The target was a DUF2829 domain-containing protein from Ligilactobacillus, possibly just one domain of it: MIEMTIIEAIKAIKDGQAITRKDEIGFGYYIPTDGPGGVEMYEEDGNLLSIRWNPRKDDLIADDWVIVKKITPRKKRYFHN

The starting binder was a nanobody of 117 residues: QVQLQESGGGLVQPGGSLRLSCAASGSTFVFNMMGWYRQAPGKQRELVAAIRANGNPIYADSVKGRFTISRDNAKNTVYLQMNSLKPEDTAVYYCTAVNVDLGKRYWGQGTQVTVSS

Predicted complex (target, then binder):
Amino acid sequence: MIEMTIIEAIKAIKDGQAITRKDEIGFGYYIPTDGPGGVEMYEEDGNLLSIRWNPRKDDLIADDWVIVKKITPRKKRYFHN
Amino acid sequence: QVQLQESGGGLVQPGGSLRLSCAASGSTFVFNMMGWYRQAPGKQRELVAAIRANGNPIYADSVKGRFTISRDNAKNTVYLQMNSLKPEDTAVYYCTAVNVDLGKRYWGQGTQVTVSS
């Protein structure tokens, strides 16, 4: 897997792909959007974890981001306020 | 052999609190990620929270603001402080941990949490 910065990963991502940190494989996956929630979070089985990722500084400066294959939502999305 | 052992489950009233612990034994390393999944009867298993070795957590929206994940790397232990519990939180909670260099993911046997009047 090619490890990169978050900026590089977001610029390189294609439709149907997600990004994650190398050590987070199997846990959280991130789909950047221009929608009102921004970056959505999913688990590996496609369930929505969060409609709005709140990154920490160490996420933003990390150089171990990877692009991964498509994360398909399994059933339906639920939004919580 | 790496083993994960959960503790702290039980029966609690709505609005109550529980603290889950999961201690890893048989490991000579700090896990890259540790976390908690839950599964209620008839439902799919879902990720609740996970935490990196540096303490950076992620949470499902369903538990944000109510649950806090933390870890103690010296003890190879992850904790889940569960506040403002609801009947919907009733499930078996499973501890999980990952070592990326070994490509290994480990699971605990689970601890029951029941939120009921």

The site combined an acidic patch at the target's Asp23 and Glu24, a loop bearing Gly26 and Phe27, and flanking surfaces at Leu49 to Ile51 and Arg56 to Asp59. The nanobody approached with all three CDR loops and part of its framework. Several of its side chains gathered around the target's Phe27, its Arg52 formed salt bridges to the acidic patch, and its Asp61 hydrogen-bonded along the Leu49 to Ile51 stretch. Numbering runs sequentially along each chain and follows no antibody scheme.

All structures and effects on binding were computed, and none was measured. Each variant was built on the best design so far, the working design, and compared with it.

Gly35Thr, Gly55Ala and Arg105Gly together gave a much worse predicted binder. In CDR1, Gly35 had grazed the target's Phe27, while in CDR2 the backbone of Gly55 had hydrogen-bonded to the target's Arg56. Arg105 in CDR3 had rested on Phe27 and bonded to the Gly26 backbone, both beyond the reach of a glycine. The variant could not be placed reliably, and no single mutation could be blamed.

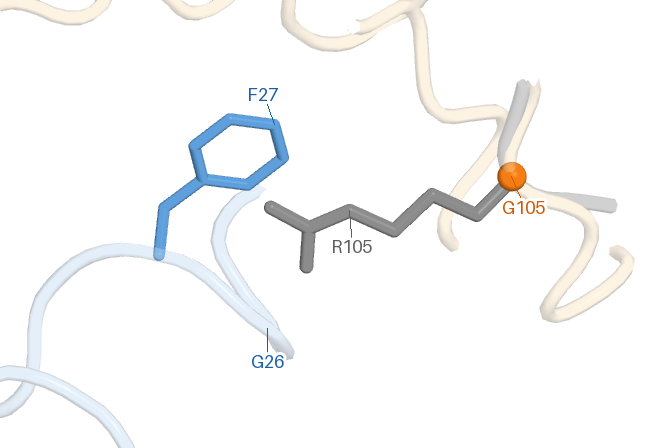
Arg105Gly by the target's Gly26 and Phe27, laid onto the earlier pose, with the old side chain gray, the new one orange and target residues blue. In every panel, a dashed line is a polar contact in that particular model; only those that persist from model to model count as bonds in the text.

If tested, the combination of Asn56Thr, Ile58Val and Val100Met was expected to fall behind the working design. In CDR2, Asn56 had hydrogen-bonded to the target's Asp58 and Asp59, and Ile58 had leaned on its Met41. Val100 in CDR3 had met its Lys22 and Asp23. With no dependable model of the complex, the three effects could not be separated.

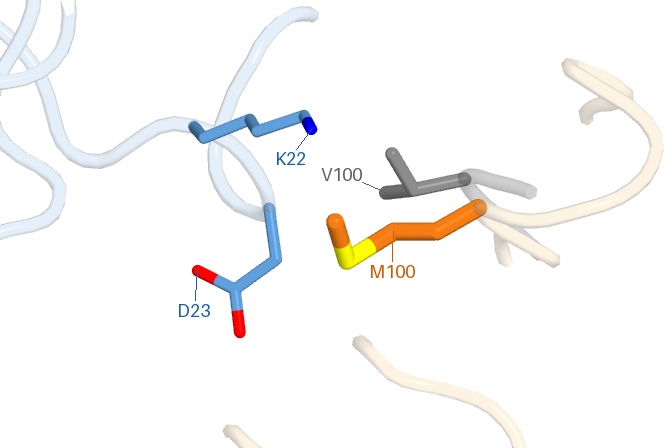
Val100Met by the target's Lys22 and Asp23, laid onto the earlier pose.

The variant carrying Asn32Lys, Asn54His and Arg105Trp probably bound worse, by the prediction. Asn32 in CDR1 had touched the target's Asp23, and Asn54 in CDR2 had hydrogen-bonded to its Asp58. Tryptophan might suit the target's Phe27, but it lacks the flexible reach with which Arg105 found the Gly26 backbone. The binding geometry was again uncertain, leaving the cause open.

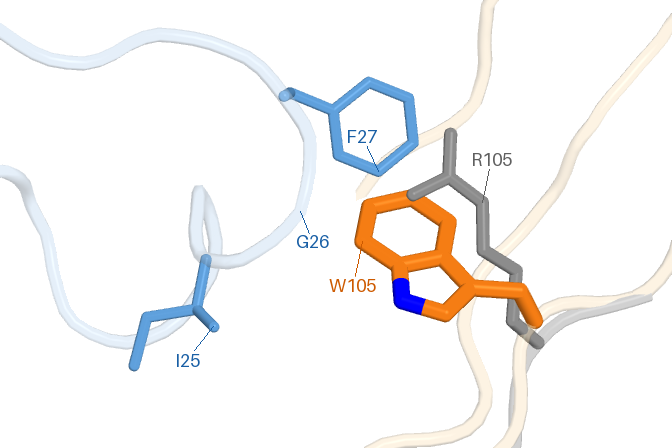
Arg105Trp by the target's Ile25, Gly26 and Phe27, laid onto the earlier pose.

For Met33Val, the computed call was worse. This CDR1 methionine had lain against the target's Glu24 and Phe27. Valine branches close to the backbone and may have fitted awkwardly there, though no trustworthy arrangement emerged to show it.

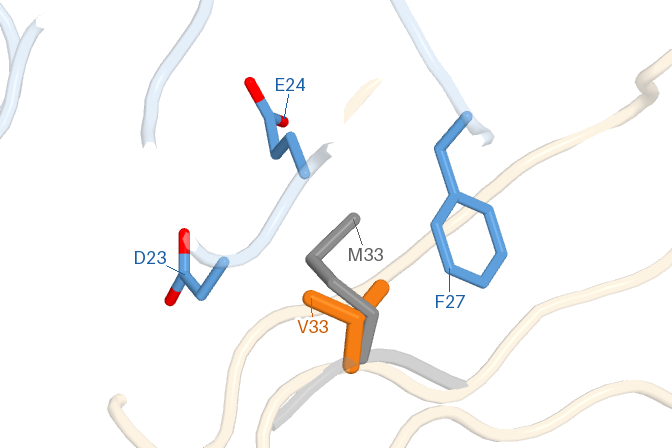
Met33Val by the target's Asp23, Glu24 and Phe27.

Ala50Leu made a poorer predicted binder. Ala50, at the start of CDR2, had touched the target's Phe27. Leucine offered that ring more hydrophobic surface, yet the complex was no longer modelled with confidence. Being hydrophobic was apparently not enough at this position.

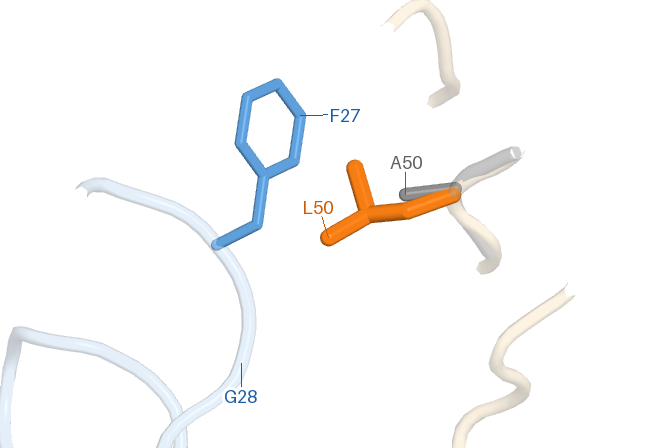
Ala50Leu by the target's Phe27 and Gly28, laid onto the earlier pose.

In a test, Gly35Met was expected to trail the working design. The glycine had only brushed the target's Phe27, and a long side chain may have taken space that the ring needed. This remained an inference, since the variant had no reliable placement.

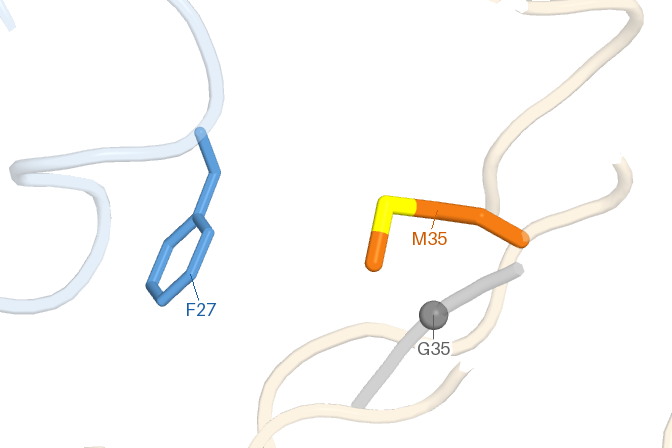
Gly35Met by the target's Phe27.

The Ala50Phe variant was modelled as probably binding better. Where alanine had reached only the target's Phe27, phenylalanine also lay against Glu24 and Gly28. A flat aromatic ring can meet another ring and cover the backbone exposed at a glycine, which may explain why it differed from leucine. The binder's Asn56 lost its packing on the target's Asp58 and its bond to Asp59, but this variant became the working design.

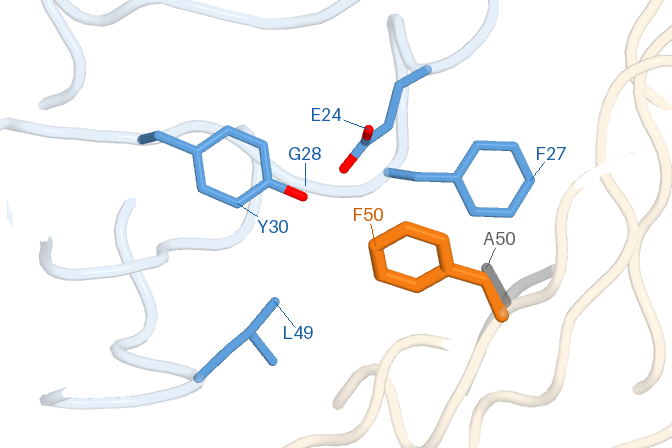
Ala50Phe among the target's Glu24, Phe27, Gly28, Tyr30 and Leu49.

For Asn56Trp, the computed call was better. The asparagine had been hydrogen-bonding to the target's Arg56 and Asp58, and tryptophan gave up those bonds to pack against both residues. An indole is a good partner for arginine, so broad contact plausibly outweighed exposed hydrogen bonds. The binder's Ala60 also gained contact with the target's Leu49, while Asn54 lost its bond to Asp58 and Met33 its contact with Asp23. Trp56 was carried forward.

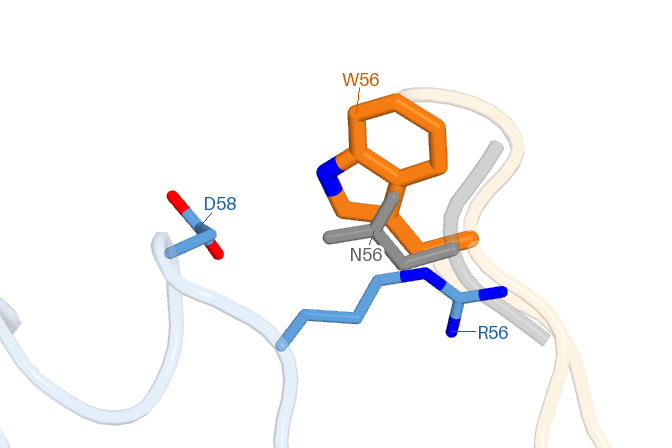
Asn56Trp by the target's Arg56 and Asp58.

Arg105Ile yielded a far worse predicted binder, with no dependable fit to the target. Isoleucine could not replace the arginine's hydrogen bond to the target's Gly26 backbone, and was much shorter than the side chain that had reached Phe27. This isolated mutation suggested that Arg105 mattered, consistent with both earlier combinations that had removed it.

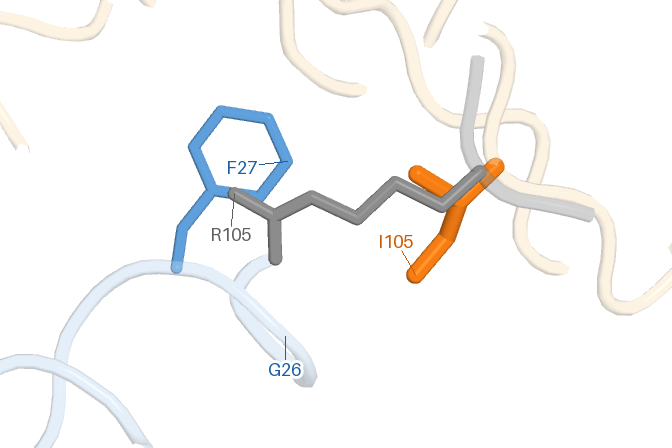
Arg105Ile by the target's Gly26 and Phe27.

If tested, Met33Ala was expected to come out ahead, and it joined the working design. Alanine kept the contact with the target's Phe27 and released Glu24. New hydrogen bonds joined the binder's Asn32 to Asp23 and its framework Tyr37 to Glu43, and its Arg45 formed a salt bridge with the target's Asp45. In exchange, the binder's Leu47 lost a backbone bond to Glu43, Arg52 stopped packing on Arg21, and Ile58 left Met41.

A small, unbranched side chain may have let the surfaces settle together in a way valine did not. Valine, however, had been tried before Phe50 and Trp56 were present.

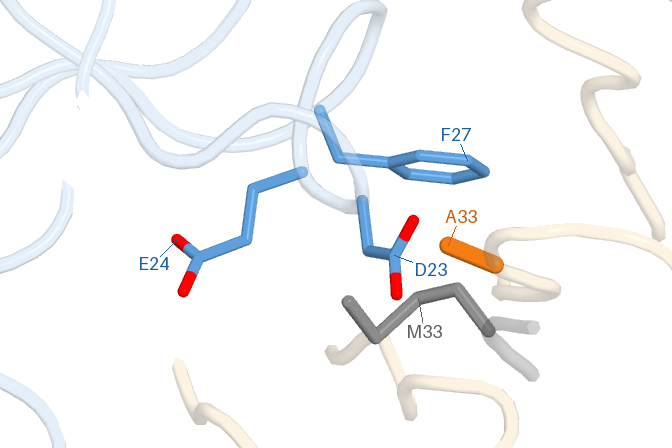
Met33Ala by the target's Asp23, Glu24 and Phe27.

The Arg52Thr variant probably bound far worse, according to the model. This CDR2 arginine had formed a salt bridge with the target's Glu24, despite sitting near the like charge of Arg21. Threonine only skimmed Asp23 and Glu24. The binder shifted, and its Tyr37 traded the bond to Glu43 for contact with Phe27. Removing a positive charge beside the acidic patch, with nothing to compensate, seemed the likely cost.

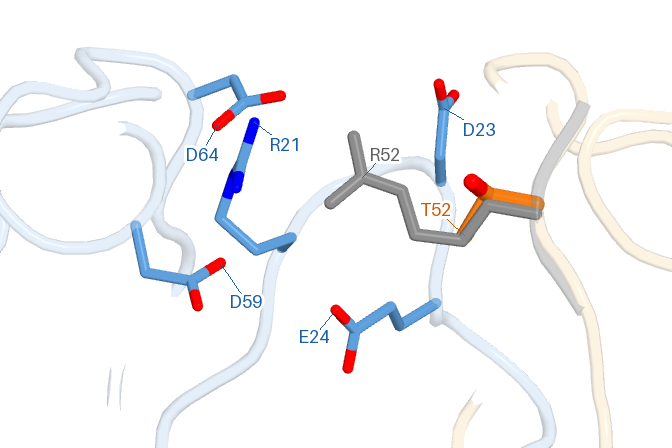
Arg52Thr near the target's Arg21, Asp23, Glu24, Asp59 and Asp64.

For Pro57Gln, the computed call was far worse. The proline's backbone had hydrogen-bonded to the target's Arg56, whereas glutamine made no lasting contact. The binder's Leu47 regained its bond to Glu43 and Arg52 gained a salt bridge to Asp59, without making up the loss. Proline restricts backbone motion and may have held this part of CDR2 in shape.

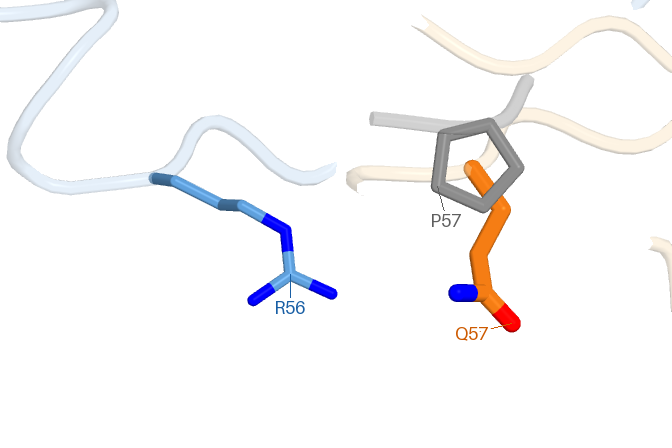
Pro57Gln by the target's Arg56.

Tyr59Phe brought essentially no change in predicted binding and was not kept. Either ring at this CDR2 position made only glancing contact with the target's Leu49, so the hydroxyl appeared dispensable. A new salt bridge from the binder's Arg52 to the target's Asp58 gave no evident advantage.

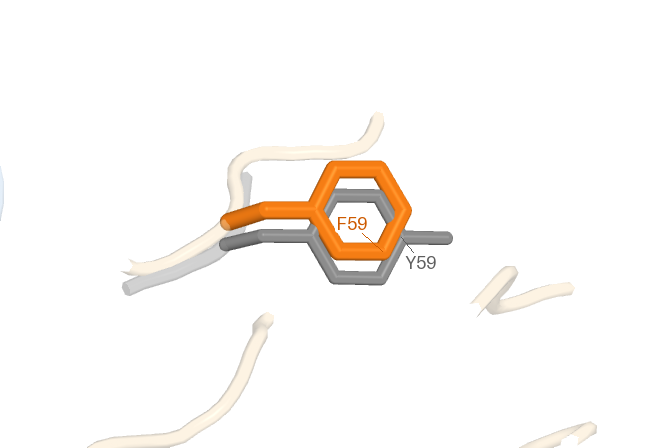
Tyr59Phe, with no target residue close enough to be drawn.

In a test, Thr96Ile was expected to finish far behind the working design. Both side chains at this CDR3 position packed against the target's Phe27. The binder's Trp56 lost contact with the target's Asp58, which Arg52 now engaged in a salt bridge. Extra bulk beside Phe27 may have disturbed the fit, but the contacts did not explain so large a drop.

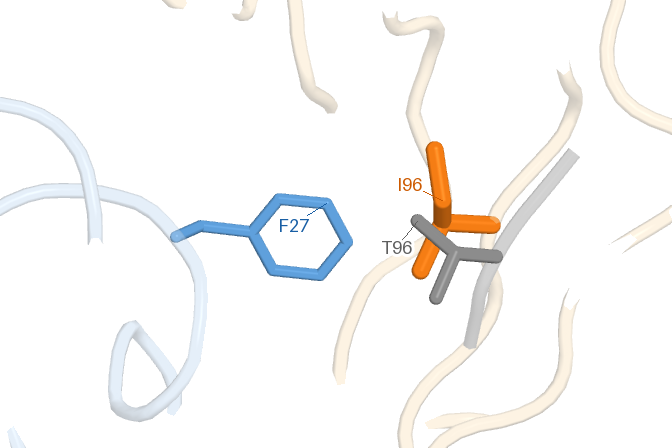
Thr96Ile by the target's Phe27.

The variant combining Arg52Thr, Ala53Lys and Gly103Glu was modelled as probably binding better, and it became the working design. Position 52 lost its salt bridge to the target's Glu24 and its closeness to Arg21, and the threonine packed on Asp23. Lys53 also reached Asp23, where alanine had made no stable contact. Position 103 in CDR3 had no steady target partner before or after.

Arg52Thr alone had been strongly unfavorable in the same background, so one or both companions changed the result. Lys53 plausibly restored positive charge beside the acidic patch, although it showed no salt bridge and its effect was never separated from that of Glu103.

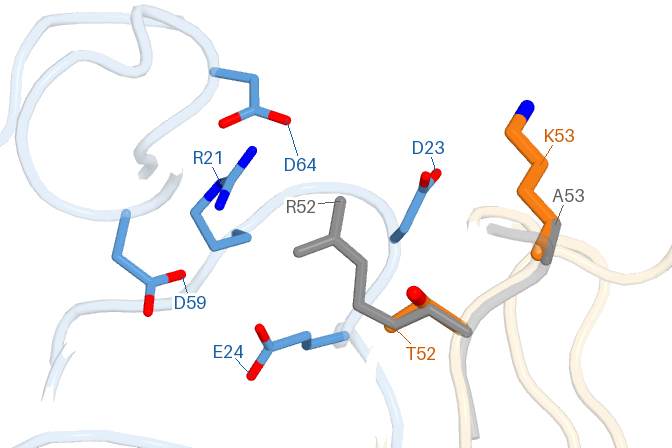
Arg52Thr and Ala53Lys near the target's Arg21, Asp23, Glu24, Asp59 and Asp64.

For Asn32Trp, the computed call was worse. Asparagine had both packed against and hydrogen-bonded to the target's Asp23, while tryptophan merely brushed Lys22. The binder's Thr52 gained contact with Glu24, but a compact polar side chain seemed the better match at position 32.

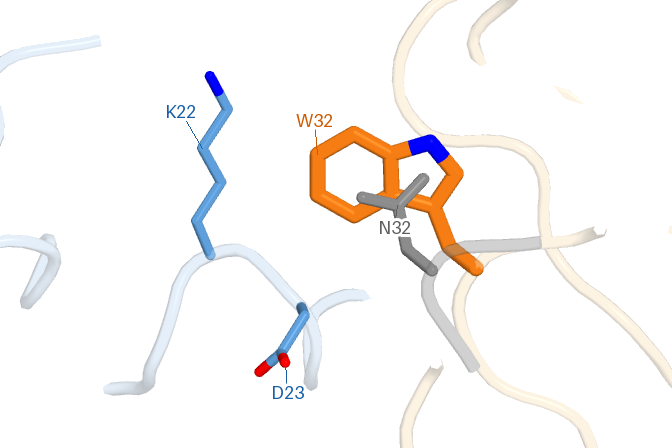
Asn32Trp by the target's Lys22 and Asp23.

Pro57Thr gave a weaker predicted binder. By then the proline only grazed the target's Arg56, and threonine made no persistent contact. The binder's Ile58 regained Met41, but its Asp61 lost hydrogen bonds to the target's Ser50 and the Ile51 backbone. As with glutamine, the result suggested that proline served mainly to shape the binder.

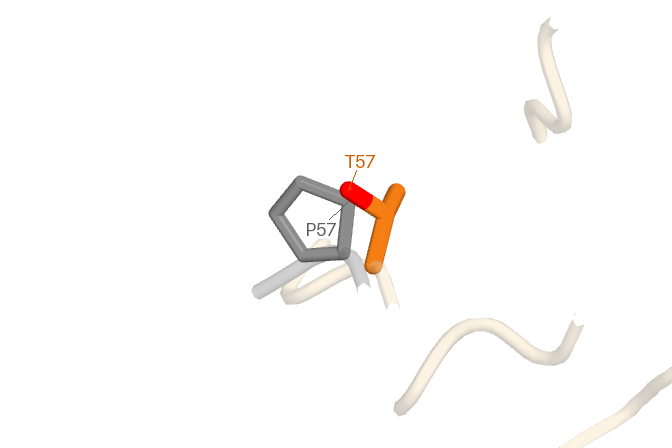
Pro57Thr, with no target residue close enough to be drawn.

The best design overall carried Met33Ala, Ala50Phe, Arg52Thr, Ala53Lys, Asn56Trp and Gly103Glu. It was predicted to bind far better than the start, with a confidently modelled interface.

Its sequence was: QVQLQESGGGLVQPGGSLRLSCAASGSTFVFNAMGWYRQAPGKQRELVAFITKNGWPIYADSVKGRFTISRDNAKNTVYLQMNSLKPEDTAVYYCTAVNVDLEKRYWGQGTQVTVSS

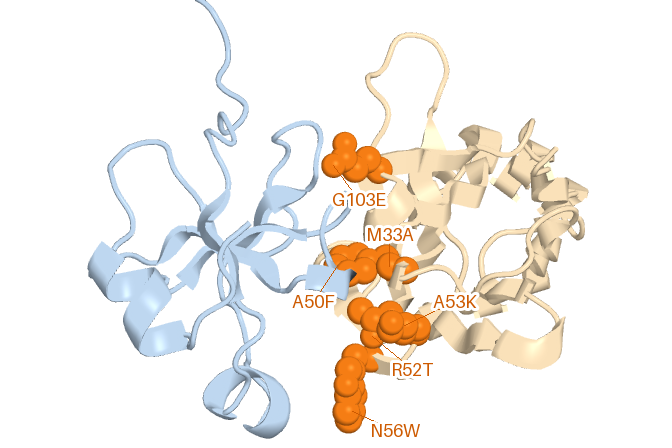
The final complex, with the target pale blue, the binder pale orange and the side chains that differ from the start as orange spheres.

Taken together, the predictions favored a binder that closely enclosed the target's Phe27, using an aromatic ring at position 50, a small Ala33, and Leu47, Thr96 and Val98 around them. They favored Arg105 for reaching the target's Gly26 backbone, and Trp56 for covering its Arg56 and Asp58, with Pro57 kept alongside. At the target's acidic patch, they preferred a small hydrogen-bonding Asn32 and a nearby positive charge, best supplied by Lys53 in company with Thr52 and Glu103.

The final model also paired the binder's Asp61 with the target's Leu49 to Ile51, Tyr37 with Glu43, Arg45 with Asp45 and Asp101 with Lys22, though none of those binder positions was varied. The predictions argued against filling the space at Gly35, placing branched aliphatic side chains at 33, 50, 96 or 105, putting a bulky ring at 32, replacing Pro57, or removing the charge at 52 without compensation.